# Substitutions in a minibinder against a TerB family protein

The target is a TerB family tellurite resistance protein from Prevotellaceae, possibly a single domain of it: MSFIDLFKSRESREKLSHLKNLVAVAFADGKLEDNEMAALAAVMARDGLTPSDLERCIKKPKGIKFLPPETPGQRVVYLKDMVLLMMCDGDIDDRELAICKATAIALGFKHEVIDAMIMDIIADIKRNRNF

The starting design is a helical minibinder of 93 residues: MDEEEEREEIIESIEKFLIMFFAFRKVMRRRPGKDLKKFIEEIIDAADEARERIRRSDGDPGEKRDLIEAIDDMKEYLKREYKKRKDMRKPRQ

Structure prediction before any mutation:
Amino acid sequence: MSFIDLFKSRESREKLSHLKNLVAVAFADGKLEDNEMAALAAVMARDGLTPSDLERCIKKPKGIKFLPPETPGQRVVYLKDMVLLMMCDGDIDDRELAICKATAIALGFKHEVIDAMIMDIIADIKRNRNF
Amino acid sequence: MDEEEEREEIIESIEKFLIMFFAFRKVMRRRPGKDLKKFIEEIIDAADEARERIRRSDGDPGEKRDLIEAIDDMKEYLKREYKKRKDMRKPRQ
């Protein structure tokens, strides 16, 4: 943990932790495709993260501590960002749906809402063709 | 270790497993010839860690069962992928 991180709010540290996780998936094979870079850039713009923050996530991910989202709204955003990144390579398959469900359970969503919530996220991603 | 810290460690172990599984799926699609046997072993170890922390945790029994079943389904997929790769190697020298 850098000394600068000690003075940041929990919310700012959550956003950086989230970016680290997205980068871990996106950069898994050592390359970022254009659509993955666009997805990461959109998250960075929304969350006020800089190219320097992205470079930290790529070069020194171990220096960024895990910090899960605290609020239900942030958990939905977290899950949607992960699903968007997974859909960069095409439609989500049954195993990737199971991963999304497991992620939602881990984030504390209730059993009875998970399937509908994930389907709404996927539909929203497909409708949101801009930006 | 207090209750909040223990809960965060449980969440972290689950996310570690899921992130590694997503990464594995991406590498498989983009680099199909890459040797992933060691990576699969690491993911299964992470799955086992997450599964045990969930089993021990205080939580809704139905939610714990669903999460454990999802992890177990993913582990079975990983074991099949591992076996395919192990069997494709030439005979021992």

The site is largely helical. The target's Val25, Met82, Met86, Ile99 and Ala106 form a nonpolar surface, with Phe66 and Pro68 on an adjoining loop and an acidic region at Asp29, Glu36, Asp89 and Glu96. The binder meets it with its first and third helices. All structures and outcomes here come from computation, and none from measurement. Each round modifies the current lead, the best design up to that point.

## Round 1: Ala23 to tyrosine

Computed against the starting design, tyrosine in place of the binder's Ala23 is negative for binding. Alanine only grazes the target's Ala24 and Ala28, and the variant has no reliable placement. The gap may be too narrow for an aromatic ring, and alanine stays.

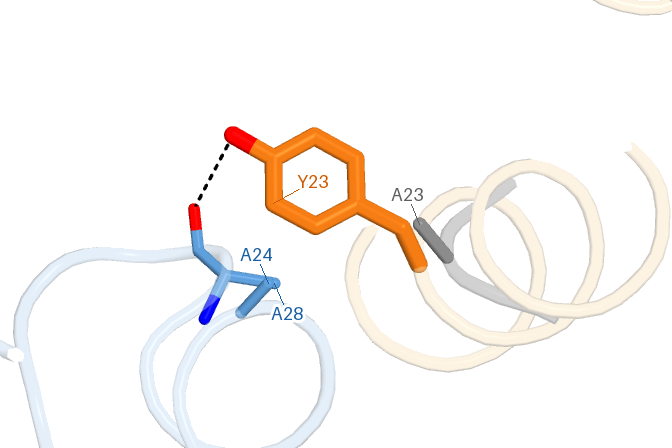
Tyrosine in place of Ala23 near target Ala24 and Ala28, with the old side chain gray, the new one orange and target residues blue. Throughout, dashed lines are the polar contacts of just the one model drawn; the text counts only contacts that most of the models share.

## Round 2: Arg30 to tyrosine

With tyrosine in place of Arg30 on the binder, predicted binding falls below the current lead. Arginine forms salt bridges with the target's Asp29, Glu36 and Asp89, which a neutral ring cannot reproduce. The variant's docking is uncertain, and it is dropped.

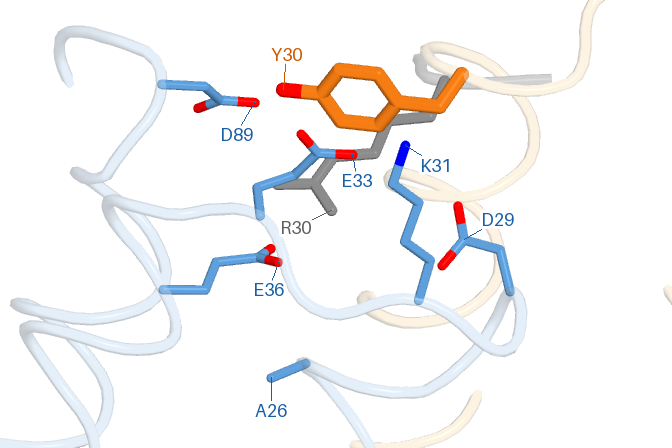
Tyrosine in place of Arg30, beside target Asp29, Glu36 and Asp89.

## Round 3: Lys26 to proline

The variant with proline in place of Lys26 shows a large loss of predicted affinity. Lysine lies against the target's Val25 and Ala26 while pairing with Glu36 and Asp89. Proline removes that charge and may also distort the first helix. No dependable complex emerges, so lysine remains.

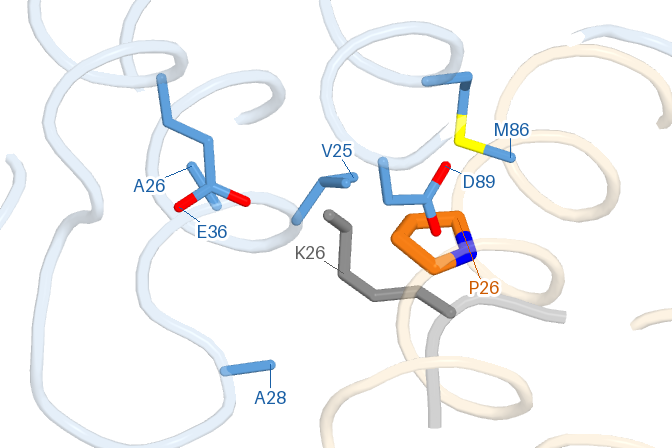
Proline in place of Lys26, near target Val25, Ala26, Glu36 and Asp89.

## Round 4: Glu63 to glycine

Glycine in place of Glu63 is computed to be about neutral for binding. Neither residue, on the binder's third helix, touches the target consistently, which may explain the indifference. A salt bridge between binder Glu8 and target Arg10 disappears at little apparent cost. The current lead is unchanged.

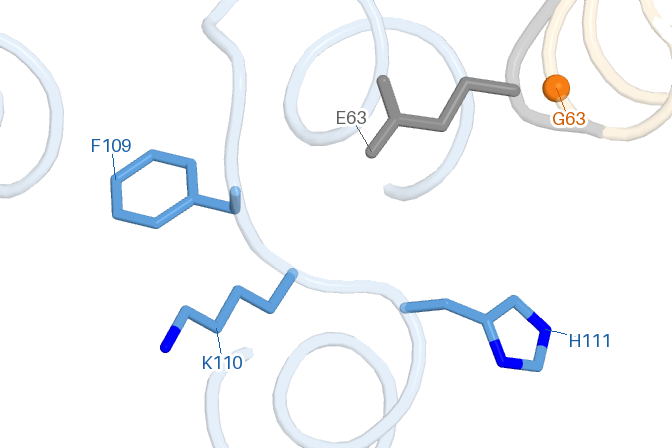
Glycine in place of Glu63, near target Phe109, Lys110 and His111.

## Round 5: Glu15 to lysine

With lysine in place of Glu15 on the binder, predicted binding drops sharply. Glutamate rests against the target's Phe66, whereas the variant cannot be placed with confidence. A long, positively charged side chain may suit this nonpolar spot poorly, and it is not adopted.

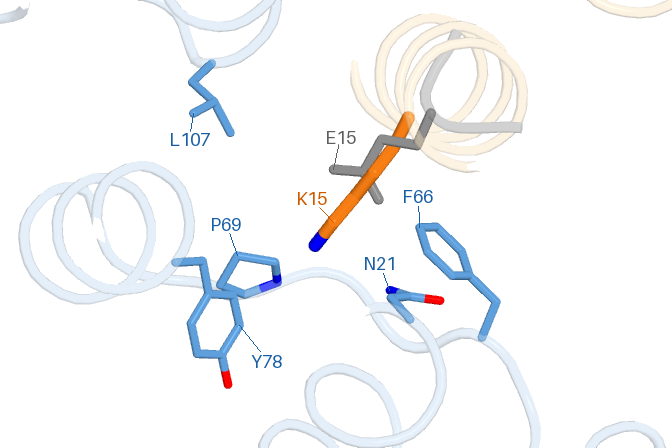
Lysine in place of Glu15, near target Phe66, Tyr78 and Leu107.

## Round 6: Glu63 to tyrosine

The variant with tyrosine in place of Glu63 gains predicted affinity and becomes the current lead. Where glutamate makes no lasting contact, the ring brushes the target's Gly108, Lys110 and His111. Since glycine changes little here, the benefit probably comes from the added ring rather than the removed charge, although these contacts are light.

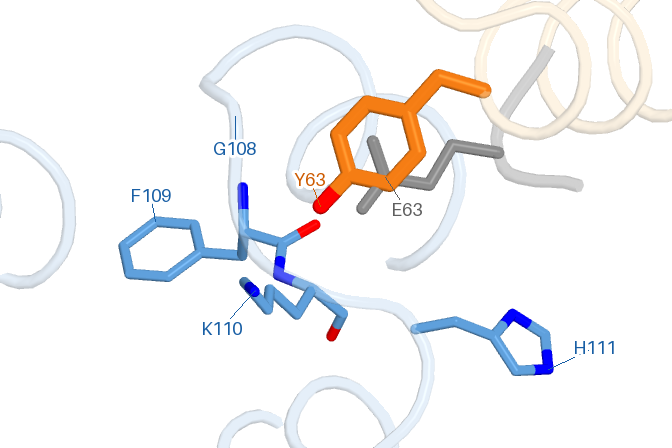
Tyrosine in place of Glu63, beside target Gly108, Lys110 and His111.

## Round 7: Leu67 to tryptophan

Computed against the current lead, tryptophan in place of Leu67 is strongly negative for binding. It keeps leucine's contacts with target Ile105 and Ala106 and adds Ala102. However, binder Arg25, Lys26 and Arg31 lose contacts with target Asp93, Val25 and Asp29, respectively. The bulky ring may lever the first helix out of position, and leucine is retained.

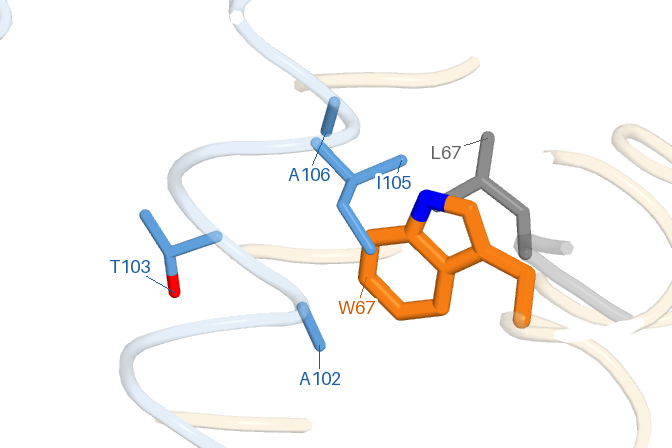
Tryptophan in place of Leu67, against target Ala102, Ile105 and Ala106.

## Round 8: Lys26 to leucine

With leucine in place of Lys26 on the binder, predicted binding is far weaker. Leucine preserves the packing against target Val25 and Ala26 but forfeits the salt bridges to Glu36 and Asp89. A new hydrogen bond from binder Arg29 to the backbone of target Met86 does not compensate. Leucine suits a helix, so the missing charge is the likeliest cause shared with proline. Lysine again stays.

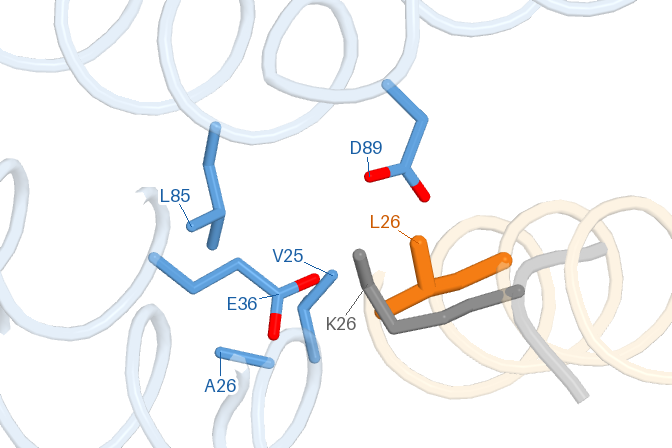
Leucine in place of Lys26, near target Val25, Ala26, Glu36 and Asp89.

## Round 9: Ala70 to aspartate and Met74 to valine

The variant with aspartate in place of Ala70 and valine in place of Met74 gains predicted affinity, and both substitutions are carried forward. Binder position 70 trades a faint contact with target Ala102 for one with Ala98, while valine, like methionine, meets Ile99.

On the first helix, Ile14, Phe17 and Leu18 gain packing against target Thr103, Ile99 and Met82, respectively, though binder Phe22 leaves Ile99 and Arg31 leaves Asp29. The helix may be seated better, but neither substitution can be credited alone.

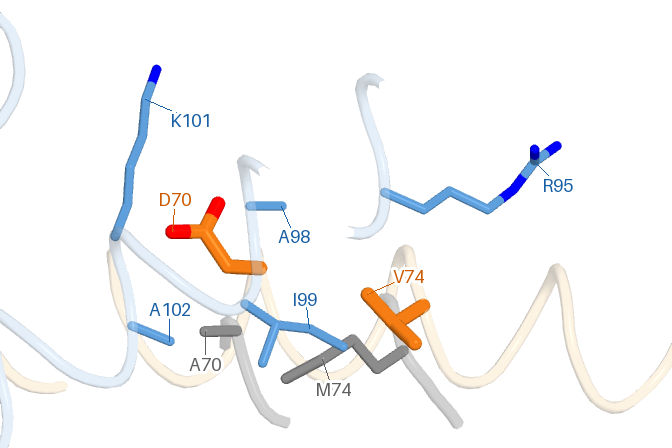
Aspartate in place of Ala70 and valine in place of Met74, near target Ala98, Ile99 and Ala102.

## Round 10: Ile19 to leucine

Leucine in place of Ile19 is computed to be unfavorable for binding and is set aside. It keeps the contact with target Asn21 but exchanges Val25 for Met82. Binder Phe17 and Leu18 lose their recently acquired packing, while Arg7 gains a hydrogen bond to the backbone of target Ala106. Because the two side chains are isomers, shape probably makes the difference.

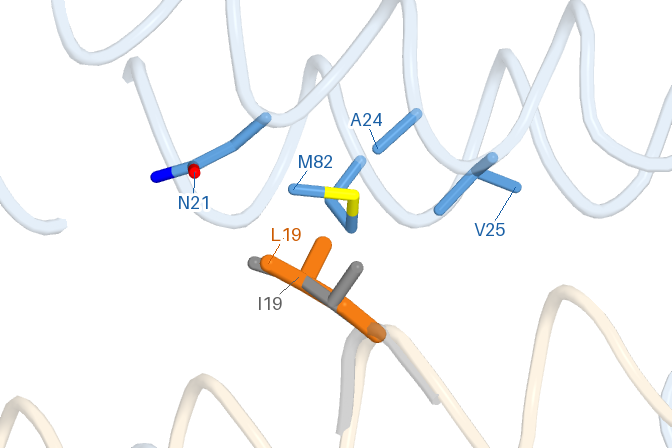
Leucine in place of Ile19, near target Asn21, Val25 and Met82.

## Round 11: Glu15 to proline

With proline in place of Glu15 on the binder, predicted binding rises, giving a new lead. Proline still touches target Phe66. Binder Ile19 gains target Met82, and Arg53 and Ile54 on the second helix reach target Ala106 and Ile105. Some packing by binder Glu8, Ile11 and Leu67 is lost.

Taken with lysine, this suggests that the position prefers a compact, uncharged side chain. Proline may also bend the helix usefully, though the contacts cannot establish that.

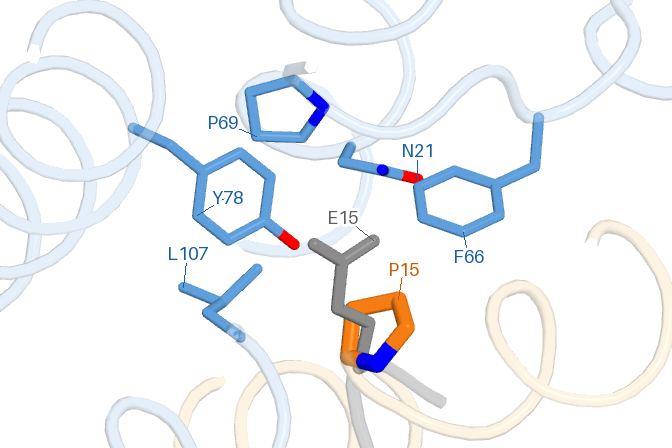
Proline in place of Glu15, near target Phe66, Tyr78 and Leu107.

## Round 12: Asp66 to leucine

The variant with leucine in place of Asp66 loses predicted affinity and is discarded. Binder Asp66 hydrogen-bonds to target His111 in the starting design, but by now neither it nor leucine holds a steady contact. Elsewhere, binder Ile11 leaves target Phe66, Leu18 gains Cys100, and Arg25 shifts toward Asp93 and the like-charged Arg95. No local contact explains the loss.

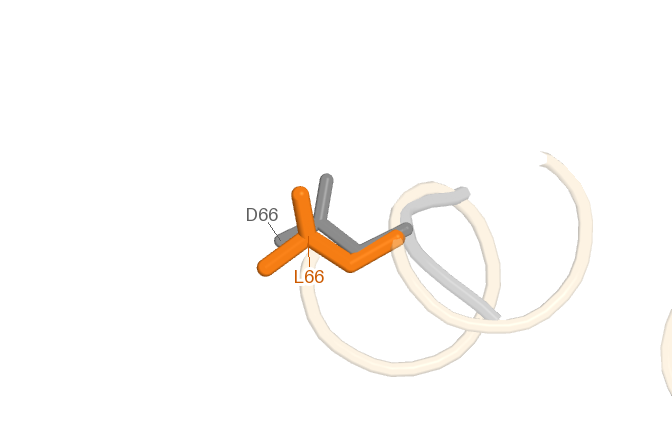
Leucine in place of Asp66, with no target residue close enough to be drawn.

## Round 13: Lys26 to proline and Lys64 to glutamate

Computed together, proline in place of Lys26 and glutamate in place of Lys64 are strongly negative for binding, and neither is kept. In the current lead, Lys26 bridges to target Glu36 and Asp89, and Lys64 leans on target His111. The variant has no trustworthy binding mode. Proline alone was already very costly, so the effect of glutamate remains unknown.

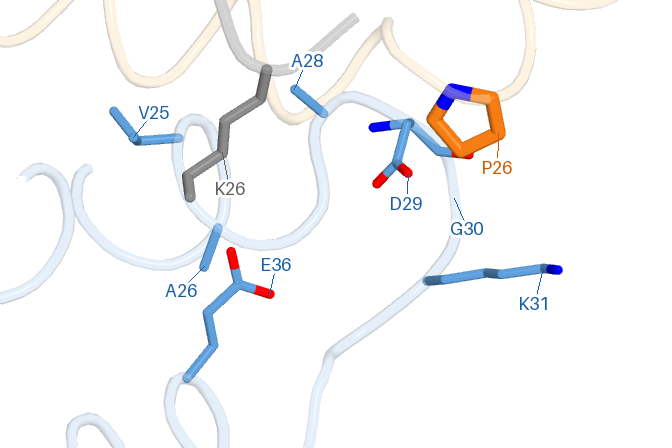
Proline in place of Lys26 near target Val25, Ala26 and Glu36, with the variant laid onto the earlier design's pose.

## Round 14: Arg29 to methionine and Arg30 to leucine

With methionine in place of Arg29 and leucine in place of Arg30 on the binder, predicted binding falls steeply. Methionine loses arginine's salt bridge and backbone hydrogen bond to target Asp89. Leucine still touches target Asp29 but cannot pair with it, Glu36 or Asp89. Binder Arg25 and Lys26 form new salt bridges to Asp89 and Asp29, apparently without making up the deficit. Both arginines stay, although their separate contributions are unresolved.

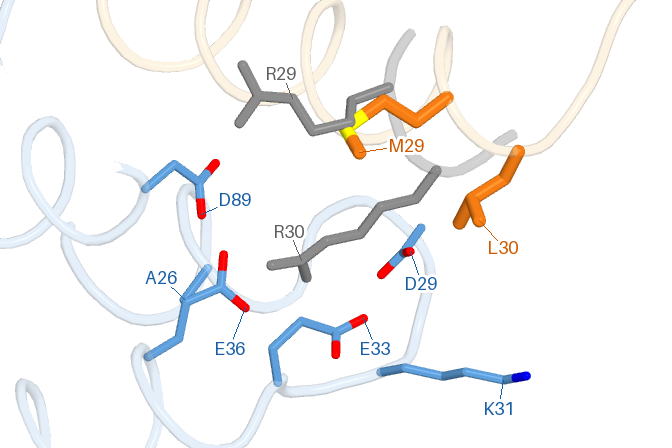
Methionine in place of Arg29 and leucine in place of Arg30, near target Asp29, Glu36 and Asp89.

## Round 15: Arg25 to serine and Tyr77 to threonine

The variant with serine in place of Arg25 and threonine in place of Tyr77 suffers a large predicted loss of affinity. Arginine lies along target Met86 and forms a salt bridge with Glu96, while tyrosine rests on target Arg95. The short replacements probably reach neither site, and no convincing complex is obtained. Either could be responsible, and both are dropped.

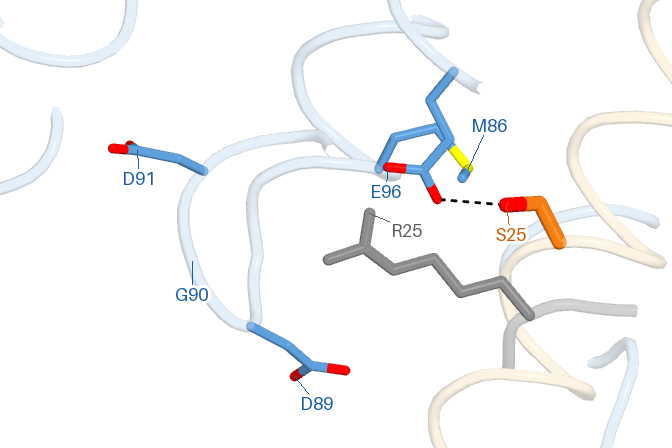
Serine in place of Arg25, near target Met86, Asp89 and Glu96.

## Round 16: Arg25 to leucine

Leucine in place of Arg25 is computed to be very unfavorable for binding, leaving the current lead intact. It offers nonpolar surface toward target Met86 but no charge for Glu96, and the variant's position is unresolved. This single substitution suggests that losing arginine could by itself account for the previous round.

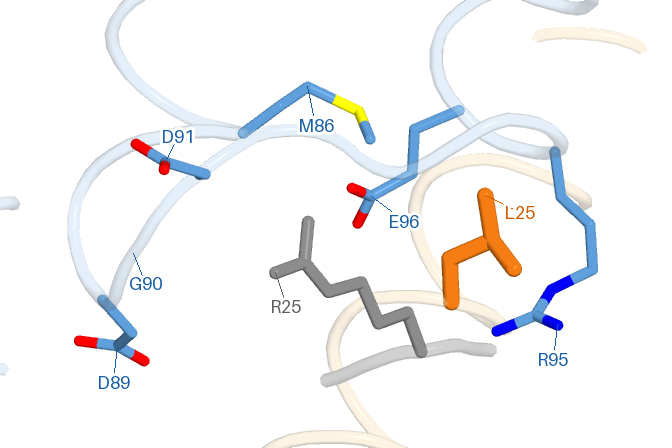
Leucine in place of Arg25, near target Met86, Arg95 and Glu96.

## Round 17: Phe21 to leucine

With leucine in place of Phe21 on the binder, predicted binding is much reduced. The ring covers target Arg95, Glu96 and Ile99, while the variant finds no reliable fit. Hydrophobicity alone seems insufficient where a broad, flat face can span neighboring side chains. Phenylalanine is kept.

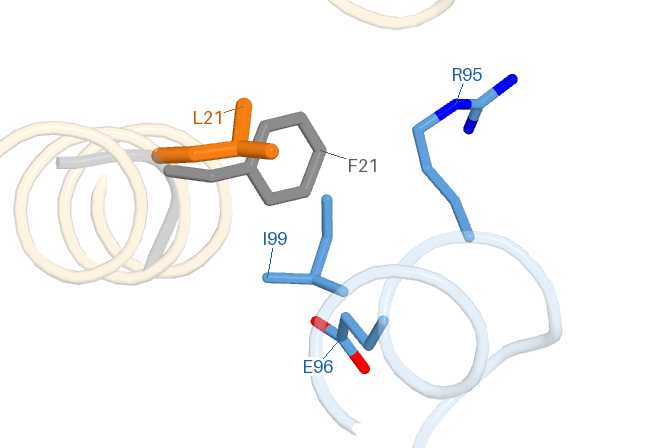
Leucine in place of Phe21, beside target Arg95, Glu96 and Ile99.

## Round 18: Ile11 to leucine and Phe22 to alanine

The variant with leucine in place of Ile11 and alanine in place of Phe22 roughly matches the current lead in predicted affinity, without replacing it. Leucine loses isoleucine's hold on target Phe66 and Pro68. Alanine keeps target Val25 and Met86 but gives up Met82 and Glu96. Binder Leu18 gains target Met86, perhaps filling some vacated space, and Arg25 gains a salt bridge to target Asp93. The Phe22 ring thus appears dispensable, at least in this pairing.

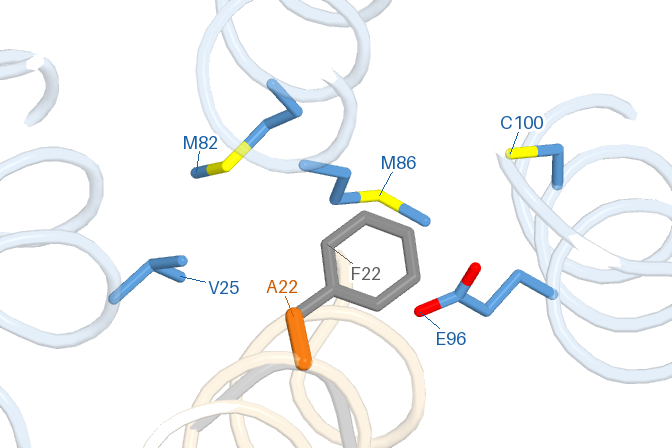
Alanine in place of Phe22, near target Val25, Met82, Met86 and Glu96.

## Round 19: Leu67 to isoleucine and Val74 to glutamine

Computed against the current lead, isoleucine in place of Leu67 with glutamine in place of Val74 is strongly negative for binding, and the pair is rejected. The binder shifts, moving position 67 from target Ala98 and Lys101 to Ile105 and Ala106. Glutamine hydrogen-bonds to target Arg95, which valine merely touches, and also meets Ile99. Binder Ile11 loses target Phe66, and Leu18 and Ile19 lose Met82. That lost packing may outweigh the new bond, but the two substitutions cannot be separated.

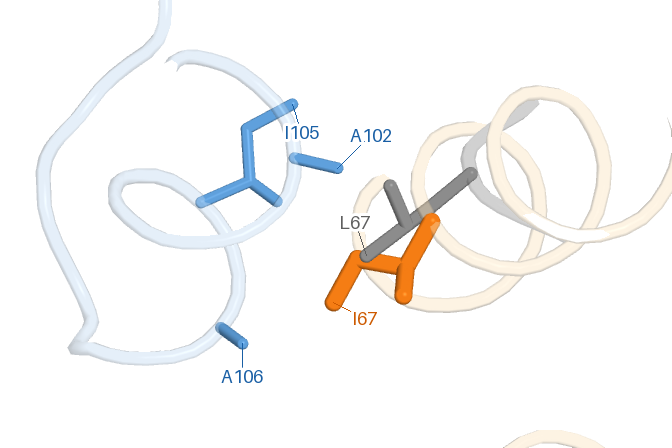
Isoleucine in place of Leu67 near target Ala102, Ile105 and Ala106, with the old binder laid onto the new pose.

## The final design

The best design comes from round 11 and carries Pro15, Tyr63, Asp70 and Val74. Its predicted binding is far better than that of the starting design, and its interface is modelled with confidence.

Its sequence is: MDEEEEREEIIESIPKFLIMFFAFRKVMRRRPGKDLKKFIEEIIDAADEARERIRRSDGDPGYKRDLIEDIDDVKEYLKREYKKRKDMRKPRQ

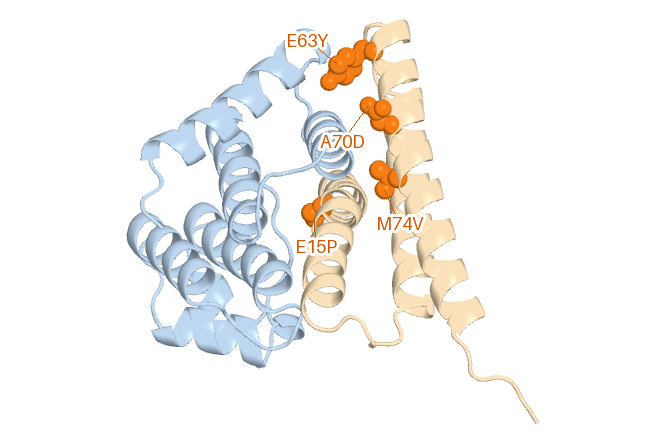
The final complex, with the target pale blue, the binder pale orange and side chains that differ from the start as orange spheres.

## What this target wants from a binder

The predictions favor long, positively charged side chains facing the target's acidic region: binder Arg25 toward Glu96, Lys26 toward Glu36 and Asp89, and Arg30 toward Asp29, Glu36 and Asp89. Arg29 also engages Asp89, though it is never tested alone.

Along the first helix, they favor an aromatic ring at binder position 21 over target Ile99, isoleucine at 19 beside Val25 and Met82, and compact proline at 15 against Phe66. Binder Leu18 packs centrally, alanine suits position 23, and positions 11 and 22 tolerate a joint change. On the third helix, the preference is for leucine at 67, the Asp70 and Val74 pair, and Tyr63, which in the final model packs against target His111 and hydrogen-bonds to Asp115.

The predictions argue against neutralizing the basic cluster, putting lysine at binder position 15 or leucine at 19, 21 or 66, and crowding positions 23 and 67 with large rings. They also give little reward for a new local contact when the first helix loses its own hold on the target.